Binding a Helical Surface on an EexN Family Lipoprotein

A helix that exposes aromatic and aliphatic side chains beside charged ones poses a mixed chemical problem. A binder must cover the nonpolar groups while leaving the polar groups either paired or in water. The target here, an EexN family lipoprotein from Undibacterium, offered such a surface to a 93-residue helical minibinder.

Target sequence: MKNTKQILKHLLLLTIASIAACSKPYEPKTIKYYAEHIAEAKLLVDKCVPQREKIVGYVNTPQGLDCNNAIEAYQNDQWDQYQKKLQESVNKFKRPFVAPK

Starting binder: SERQRLQLQILLQIQQQIRVQQQRGMQVPEAHQRATAALVAKLQRGEALTAEEDAEFERIIDTQFKLDDLADEMRDARVAALVRSIQGGPPNQ

Co-folded model of the target and the binder:
Amino acid sequence: MKNTKQILKHLLLLTIASIAACSKPYEPKTIKYYAEHIAEAKLLVDKCVPQREKIVGYVNTPQGLDCNNAIEAYQNDQWDQYQKKLQESVNKFKRPFVAPK
Amino acid sequence: SERQRLQLQILLQIQQQIRVQQQRGMQVPEAHQRATAALVAKLQRGEALTAEEDAEFERIIDTQFKLDDLADEMRDARVAALVRSIQGGPPNQ
């Protein structure tokens, strides 16, 4: 069997390819994506903020970039909700309902 | 009264927005903070605002909307800078 070494190499390559196929590359999602999926952004922020504060160089990893994008989108959404609530309160104050007699 | 309650609610919402803006690094004028706190304190005592204080209340609202617009502009600039740094471009800010 002159190809036993070759067969072993092909098995090893198949094993490596299977491991690579089972591990998904971490791709950061965009700020725009998280702005459209705020519940997902909040879940990630809750998980990743403690990691960001503990791990040197976290912001330079794909997970750290993803975390920063989710934080940005979530904070912007909370800010927009505060502004909306203030505007609604001011509108209500300037245009009170007239009670029926 | 309902008017006093709505005025107090608005001023407390403004104080919350000021705190968030400061936490995000924005400088908020101290005169605006003091004027807001003074009217909050008066309304929390159950006192109605005078006509002059009602005018100040309206100026506080106008000022806060201008600060909110400034905060929106700062947010847009920060997002643009973050996108550039992810793409490997030189930082502009």

In the starting model, the binder's first and third helices lay along the target, from E72 and N76, past W79, D80 and Y82, to L86, V90 and F93. All structures and effects described here were computed, and none was measured. Each variant was compared with its parent, the best design up to that point, and every replacement was made in the binder.

The first variant combined L6V and F65W, and the predicted verdict was greatly reduced binding. In the parent, L6 had rested against the target's K92 and F93, and F65 against its L86, Q87 and V90. The variant could not be placed reliably on the target. Valine may have been too short or tryptophan too bulky, but their effects could not be separated.

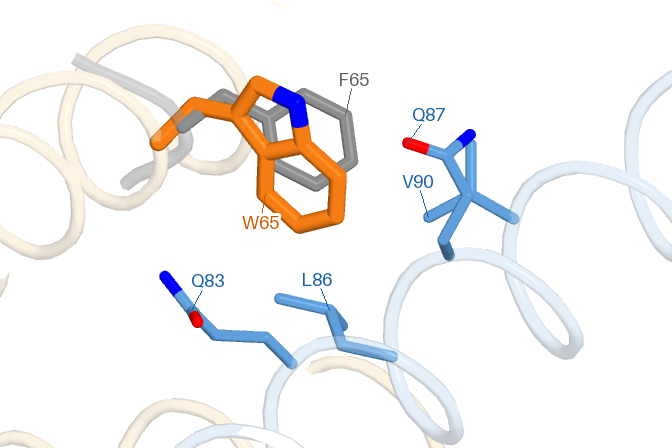
F65W laid onto the parent's pose near target Q83, L86, Q87 and V90, with the old side chain gray, the new one orange and target residues blue. These views use one predicted model apiece and draw its polar contacts as dashes; only those that persist from model to model count as bonds in the text.

According to the prediction, the Q17D variant bound no differently from the parent. Glutamine had touched the target's W79, Y82 and L86 and hydrogen-bonded to the backbone of Q83. The shorter aspartate kept only W79, while binder R24 gained a salt bridge to target E72, which may have offset the loss.

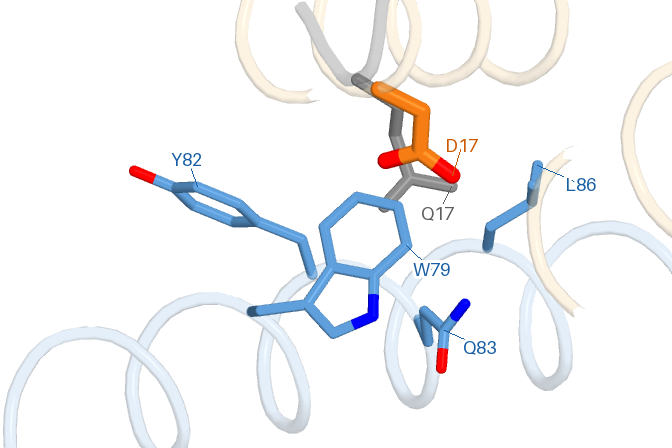
Q17D with target W79, Y82, Q83 and L86.

Put simply, Q21N made the modelled binder hold less tightly. Glutamine had lain against the indole ring of target W79, which asparagine only grazed, and binder D72 lost its hydrogen bond to target Q83. Since both side chains end in an amide, the likely cause was the shorter reach.

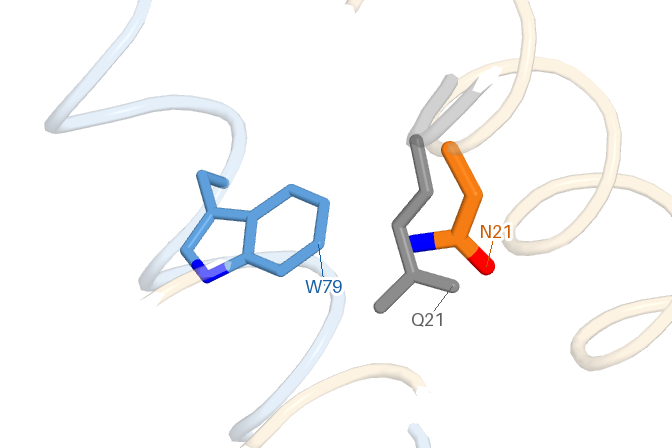
Q21N beside target W79.

For V20T, the computed verdict was unchanged binding. Valine had touched target Y82, whereas threonine touched W79, and the salt bridge from binder R24 to target E72 appeared again. Threonine has nearly the shape of valine, which may explain why its hydroxyl was tolerated between these rings.

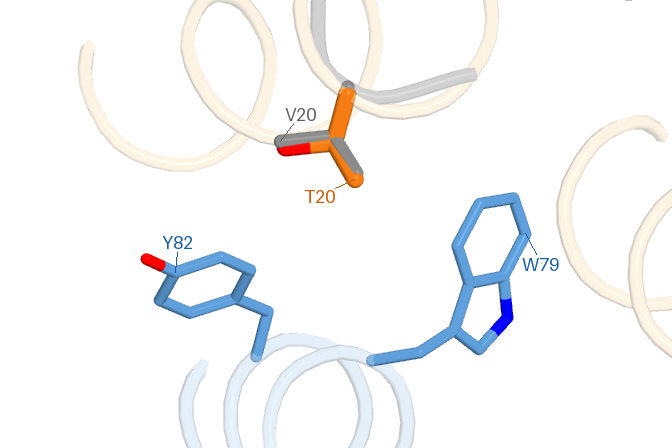
V20T with target W79 and Y82.

The variant carrying F57D and F65Y was predicted to bind far worse than the parent. F57 had met the ring of target F93, and F65 had covered the patch around target L86 and V90. No dependable model of the complex emerged. Both replacements brought polar oxygen to largely nonpolar contacts, where shedding water is costly, and either could have been responsible.

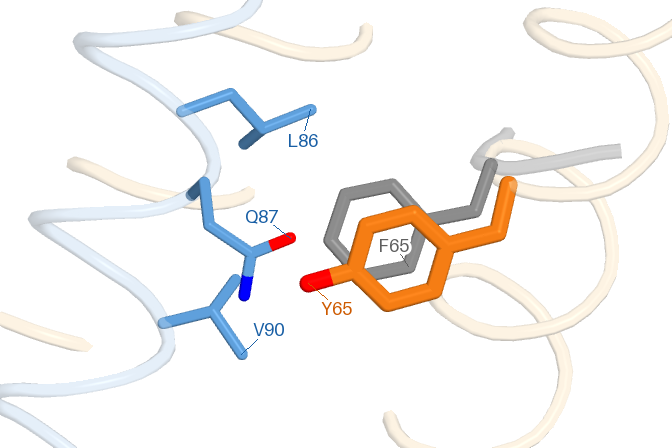
F65Y laid onto the parent's pose, with target L86, Q87 and V90.

In the model, R3Y left the binder holding on much as before. Tyrosine leaned against target F93 as arginine had, and binder R24 again paired with target E72. This position near the start of the first helix apparently accepted either a long charged side chain or an aromatic ring.

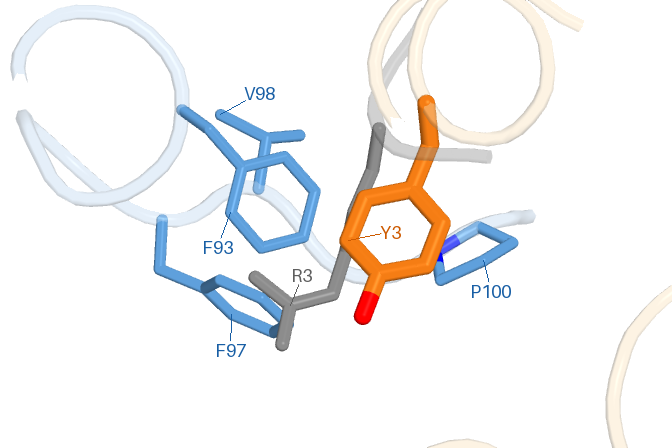
R3Y with target F93, F97, V98 and P100.

The verdict on R24S was a steep fall in predicted binding. Arginine had stretched along target Q75 and hydrogen-bonded to N76, and with serine the binding arrangement became uncertain. Serine has neither the length nor the charge of arginine, so this single replacement suggested that R24 anchored the binder at the polar end of the site.

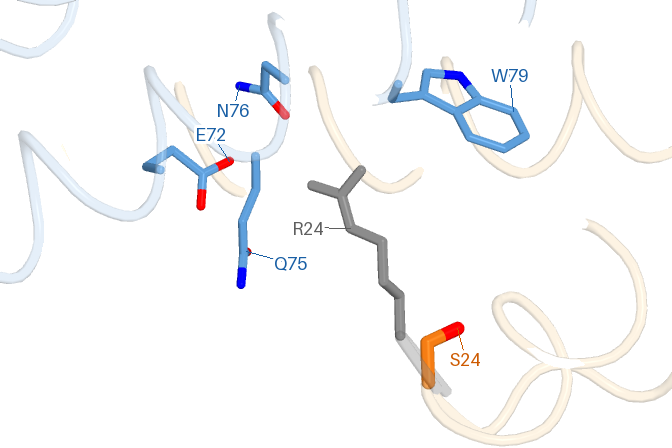
R24S laid onto the parent's pose, with target E72, Q75, N76 and W79.

According to the prediction, Q17L together with R75M bound far worse than the parent, and no trustworthy complex was obtained. Leucine could not repeat the hydrogen bond from Q17 to the target backbone, nor methionine the salt bridge from R75 to target D80. The earlier tolerance of aspartate at position 17 cast some suspicion on R75M, although leucine is chemically very different and was not cleared.

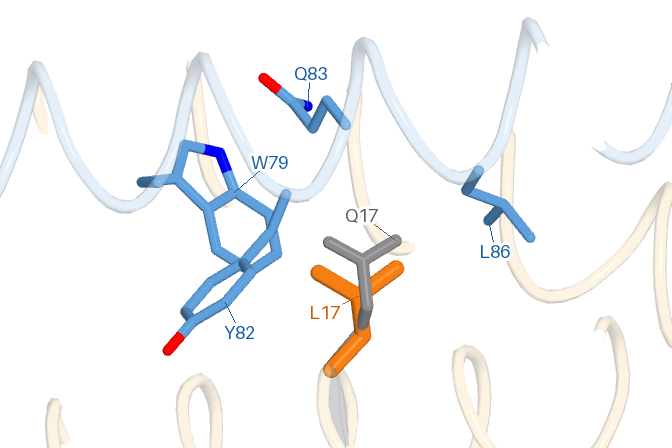
Q17L laid onto the parent's pose, with target W79, Y82, Q83 and L86.

Put simply, D68N made the binder stick more tightly in the model, and this variant became the parent. Aspartate had touched target W79 and Q83, while asparagine kept only W79. Elsewhere, binder Q17 hydrogen-bonded to the backbone of target Y82, binder L82 reached target I31, and binder R24 paired with target E72. That salt bridge had also appeared without any gain, so it was unlikely to be the whole explanation. A neutral amide was probably easier than a carboxylate to hold against the indole, near the acidic target D80.

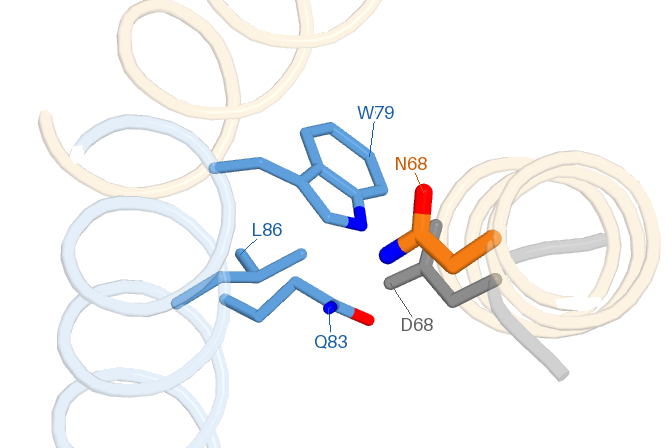
D68N with target W79, Q83 and L86.

The predicted verdict on E2D was no change in binding. Glutamate had only brushed target K92, and aspartate made no lasting contact. Shortening a side chain so marginal to the interface seemed to cost nothing.

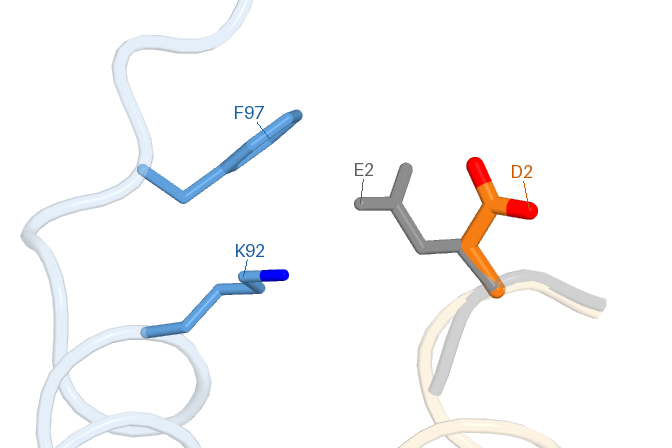
E2D with target K92 and F97.

The variant with F57I and N68Y was computed to bind worse than the parent. Isoleucine lost the contact that F57 had made with target F93. Tyrosine kept target W79, added Q83 and hydrogen-bonded to D80, but binder D72 lost its hydrogen bonds to W79 and Q83. Binder Q17 gained a bond to target Q83 while leaving L86. Either the missing ring at position 57 or crowding at position 68 could have outweighed the new contacts.

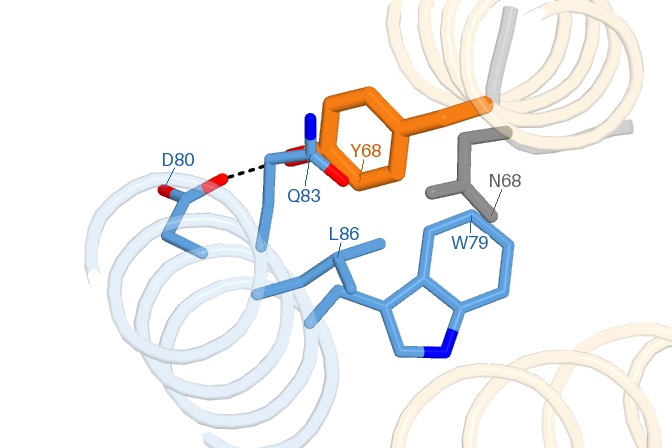
N68Y with target W79, D80, Q83 and L86.

With Q16L, the binder was expected to stick just as before. Glutamine had both touched and hydrogen-bonded to target Y82, and leucine kept only the nonpolar contact. A hydrogen bond that competes with water often contributes little, which may have been the case here.

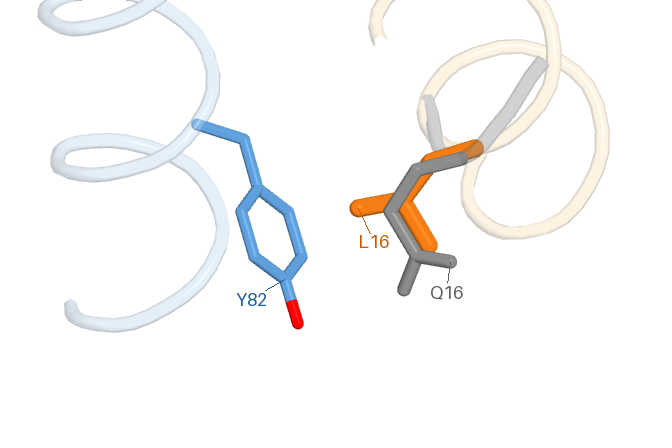
Q16L beside target Y82.

For R75L, the modelled verdict was reduced binding. Leucine still touched target N76 but could not form arginine's salt bridge to D80. Binder R24 also lost its pairing with target E72, and binder L82 its contact with target I31. Tested alone, this replacement suggested that the positive charge helped seat this end of the binder.

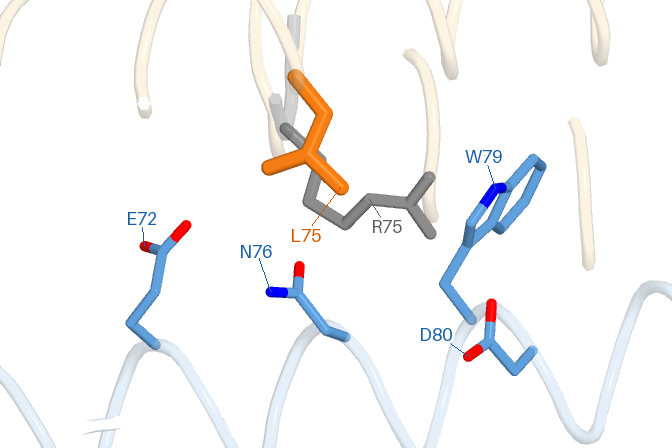
R75L with target E72, N76, W79 and D80.

According to the prediction, the L82K variant bound about as well as the parent. Leucine had touched the target's I31 and E72. Lysine kept I31, presumably through its hydrocarbon stem, and formed a salt bridge with E72. Binder R24 and R78 already paired with that glutamate, so another cation may have had little to add.

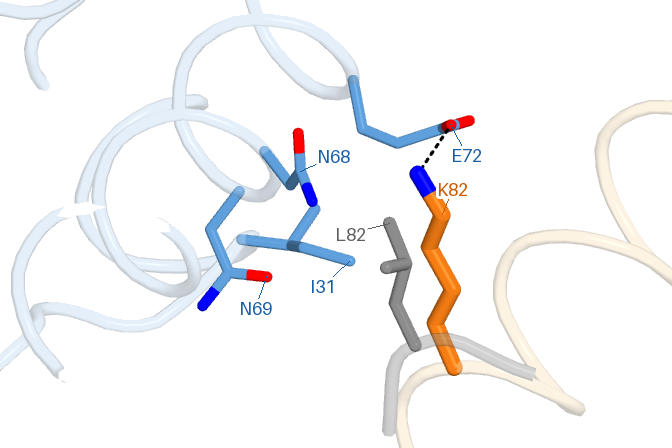
L82K with target I31, N68, N69 and E72.

Put simply, I10V combined with R78Q made the modelled binder hold far less tightly. Valine retained target S89 and V90 but fell short of F93, and glutamine gave up arginine's contact and salt bridge with target E72. Binder R75 gained a hydrogen bond to target N76, while binder L82 left target I31. Contacts were thus lost at both ends of the site, and neither replacement could be blamed alone.

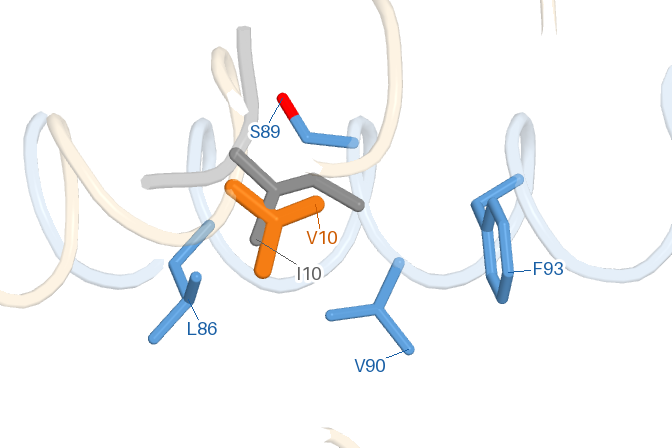
I10V with target L86, S89, V90 and F93.

The computed verdict on A31D with D72N was improved binding, and this variant became the parent. Position 31, in the binder's second helix, had no persistent target contact before or after. Asparagine at position 72 kept aspartate's hydrogen bonds to target W79 and Q83. In the starting model that aspartate had sat close to target D80, so relief of charge repulsion was a plausible explanation, although D72N was never tested alone.

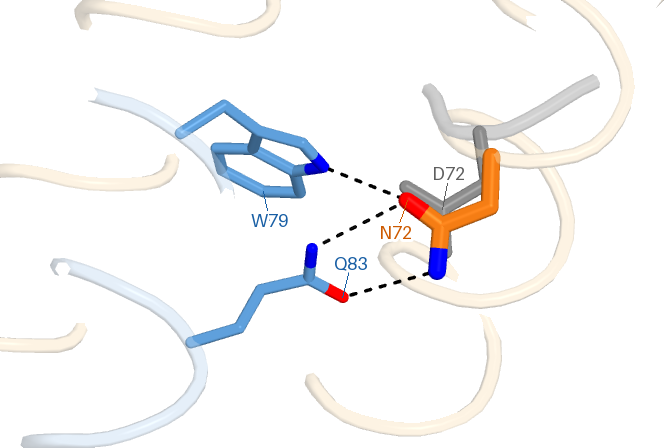
D72N with target W79 and Q83.

The Q64M variant was predicted to bind worse than its parent. Glutamine and methionine alike made only glancing contact with target L86, so the contacts did not explain the loss.

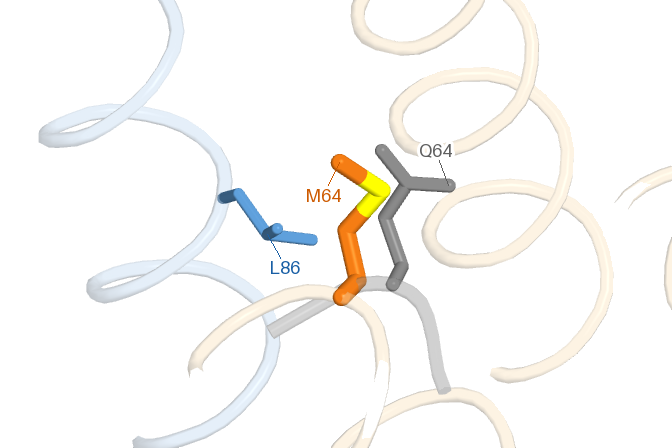
Q64M beside target L86.

In the model, I10H together with R75Y loosened the binder's hold severely, leaving no credible bound arrangement. I10 had nestled among the target's S89, V90 and F93, a mostly nonpolar setting that probably suited histidine poorly. R75 had touched target N76 and paired with D80, and tyrosine lacked its charge. The result agreed with the cost of R75L without showing how much each replacement contributed.

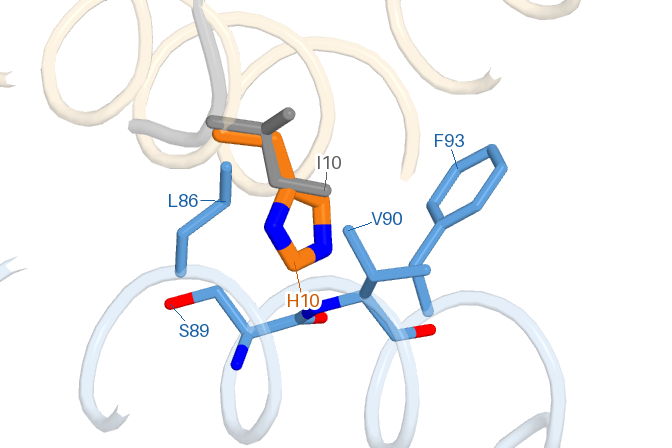
I10H laid onto the parent's pose, with target L86, S89, V90 and F93.

The verdict on Q21D was sharply reduced binding in the prediction. Aspartate exchanged glutamine's close packing against target W79 for a hydrogen bond to it. Binder R24 came to touch that tryptophan, but binder Q17 and N68 lost contact with it and N72 lost its hydrogen bond. As with Q21N, a shorter side chain seemed to unsettle the residues around the indole, and the negative charge may have added to the damage.

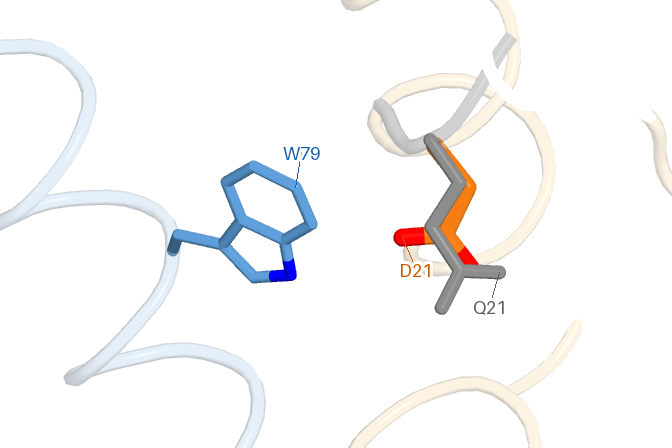
Q21D beside target W79.

The best design overall carried A31D, D68N and D72N. It was predicted to bind far better than the starting design, with a confidently modelled interface.

Final binder: SERQRLQLQILLQIQQQIRVQQQRGMQVPEDHQRATAALVAKLQRGEALTAEEDAEFERIIDTQFKLNDLANEMRDARVAALVRSIQGGPPNQ

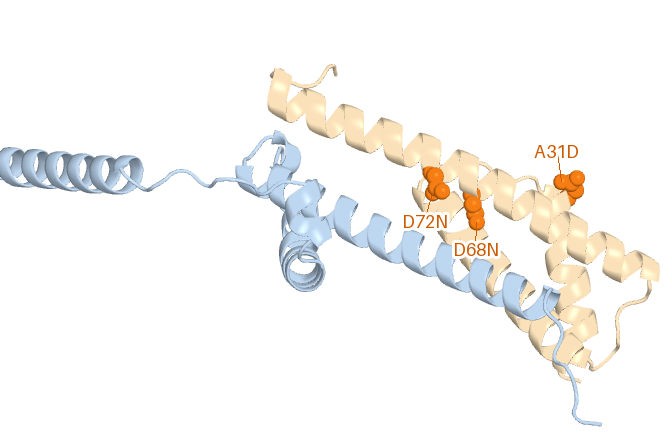
The final complex, with the target pale blue, the binder pale orange and the side chains that differ from the start as orange spheres.

Taken together, the predictions favored a binder that matched each stretch of this target. At the acidic end, they favored arginine at binder position 24, facing target E72 and N76, and at position 75, facing D80. Binder R78 also paired with target E72, although it was replaced only in combination. Around target W79 they favored neutral amides: glutamine with its full reach at binder position 21, asparagine at 68 and, less certainly, asparagine at 72. The nonpolar stretch through target L86, V90 and F93 was covered by binder L6, I10, F57 and F65. Every variant that altered one of these fared worse, though always with a second replacement present, so the evidence favored keeping them as a group.

Binder positions 2, 3, 16, 17, 20 and 82 each tolerated a replacement without predicted gain. The changes to avoid, on these predictions, were removing the arginines at 24 and 75, shortening Q21, placing a carboxylate at 21 or 68 beside the target's tryptophan, and, for reasons that remained unclear, putting methionine at 64.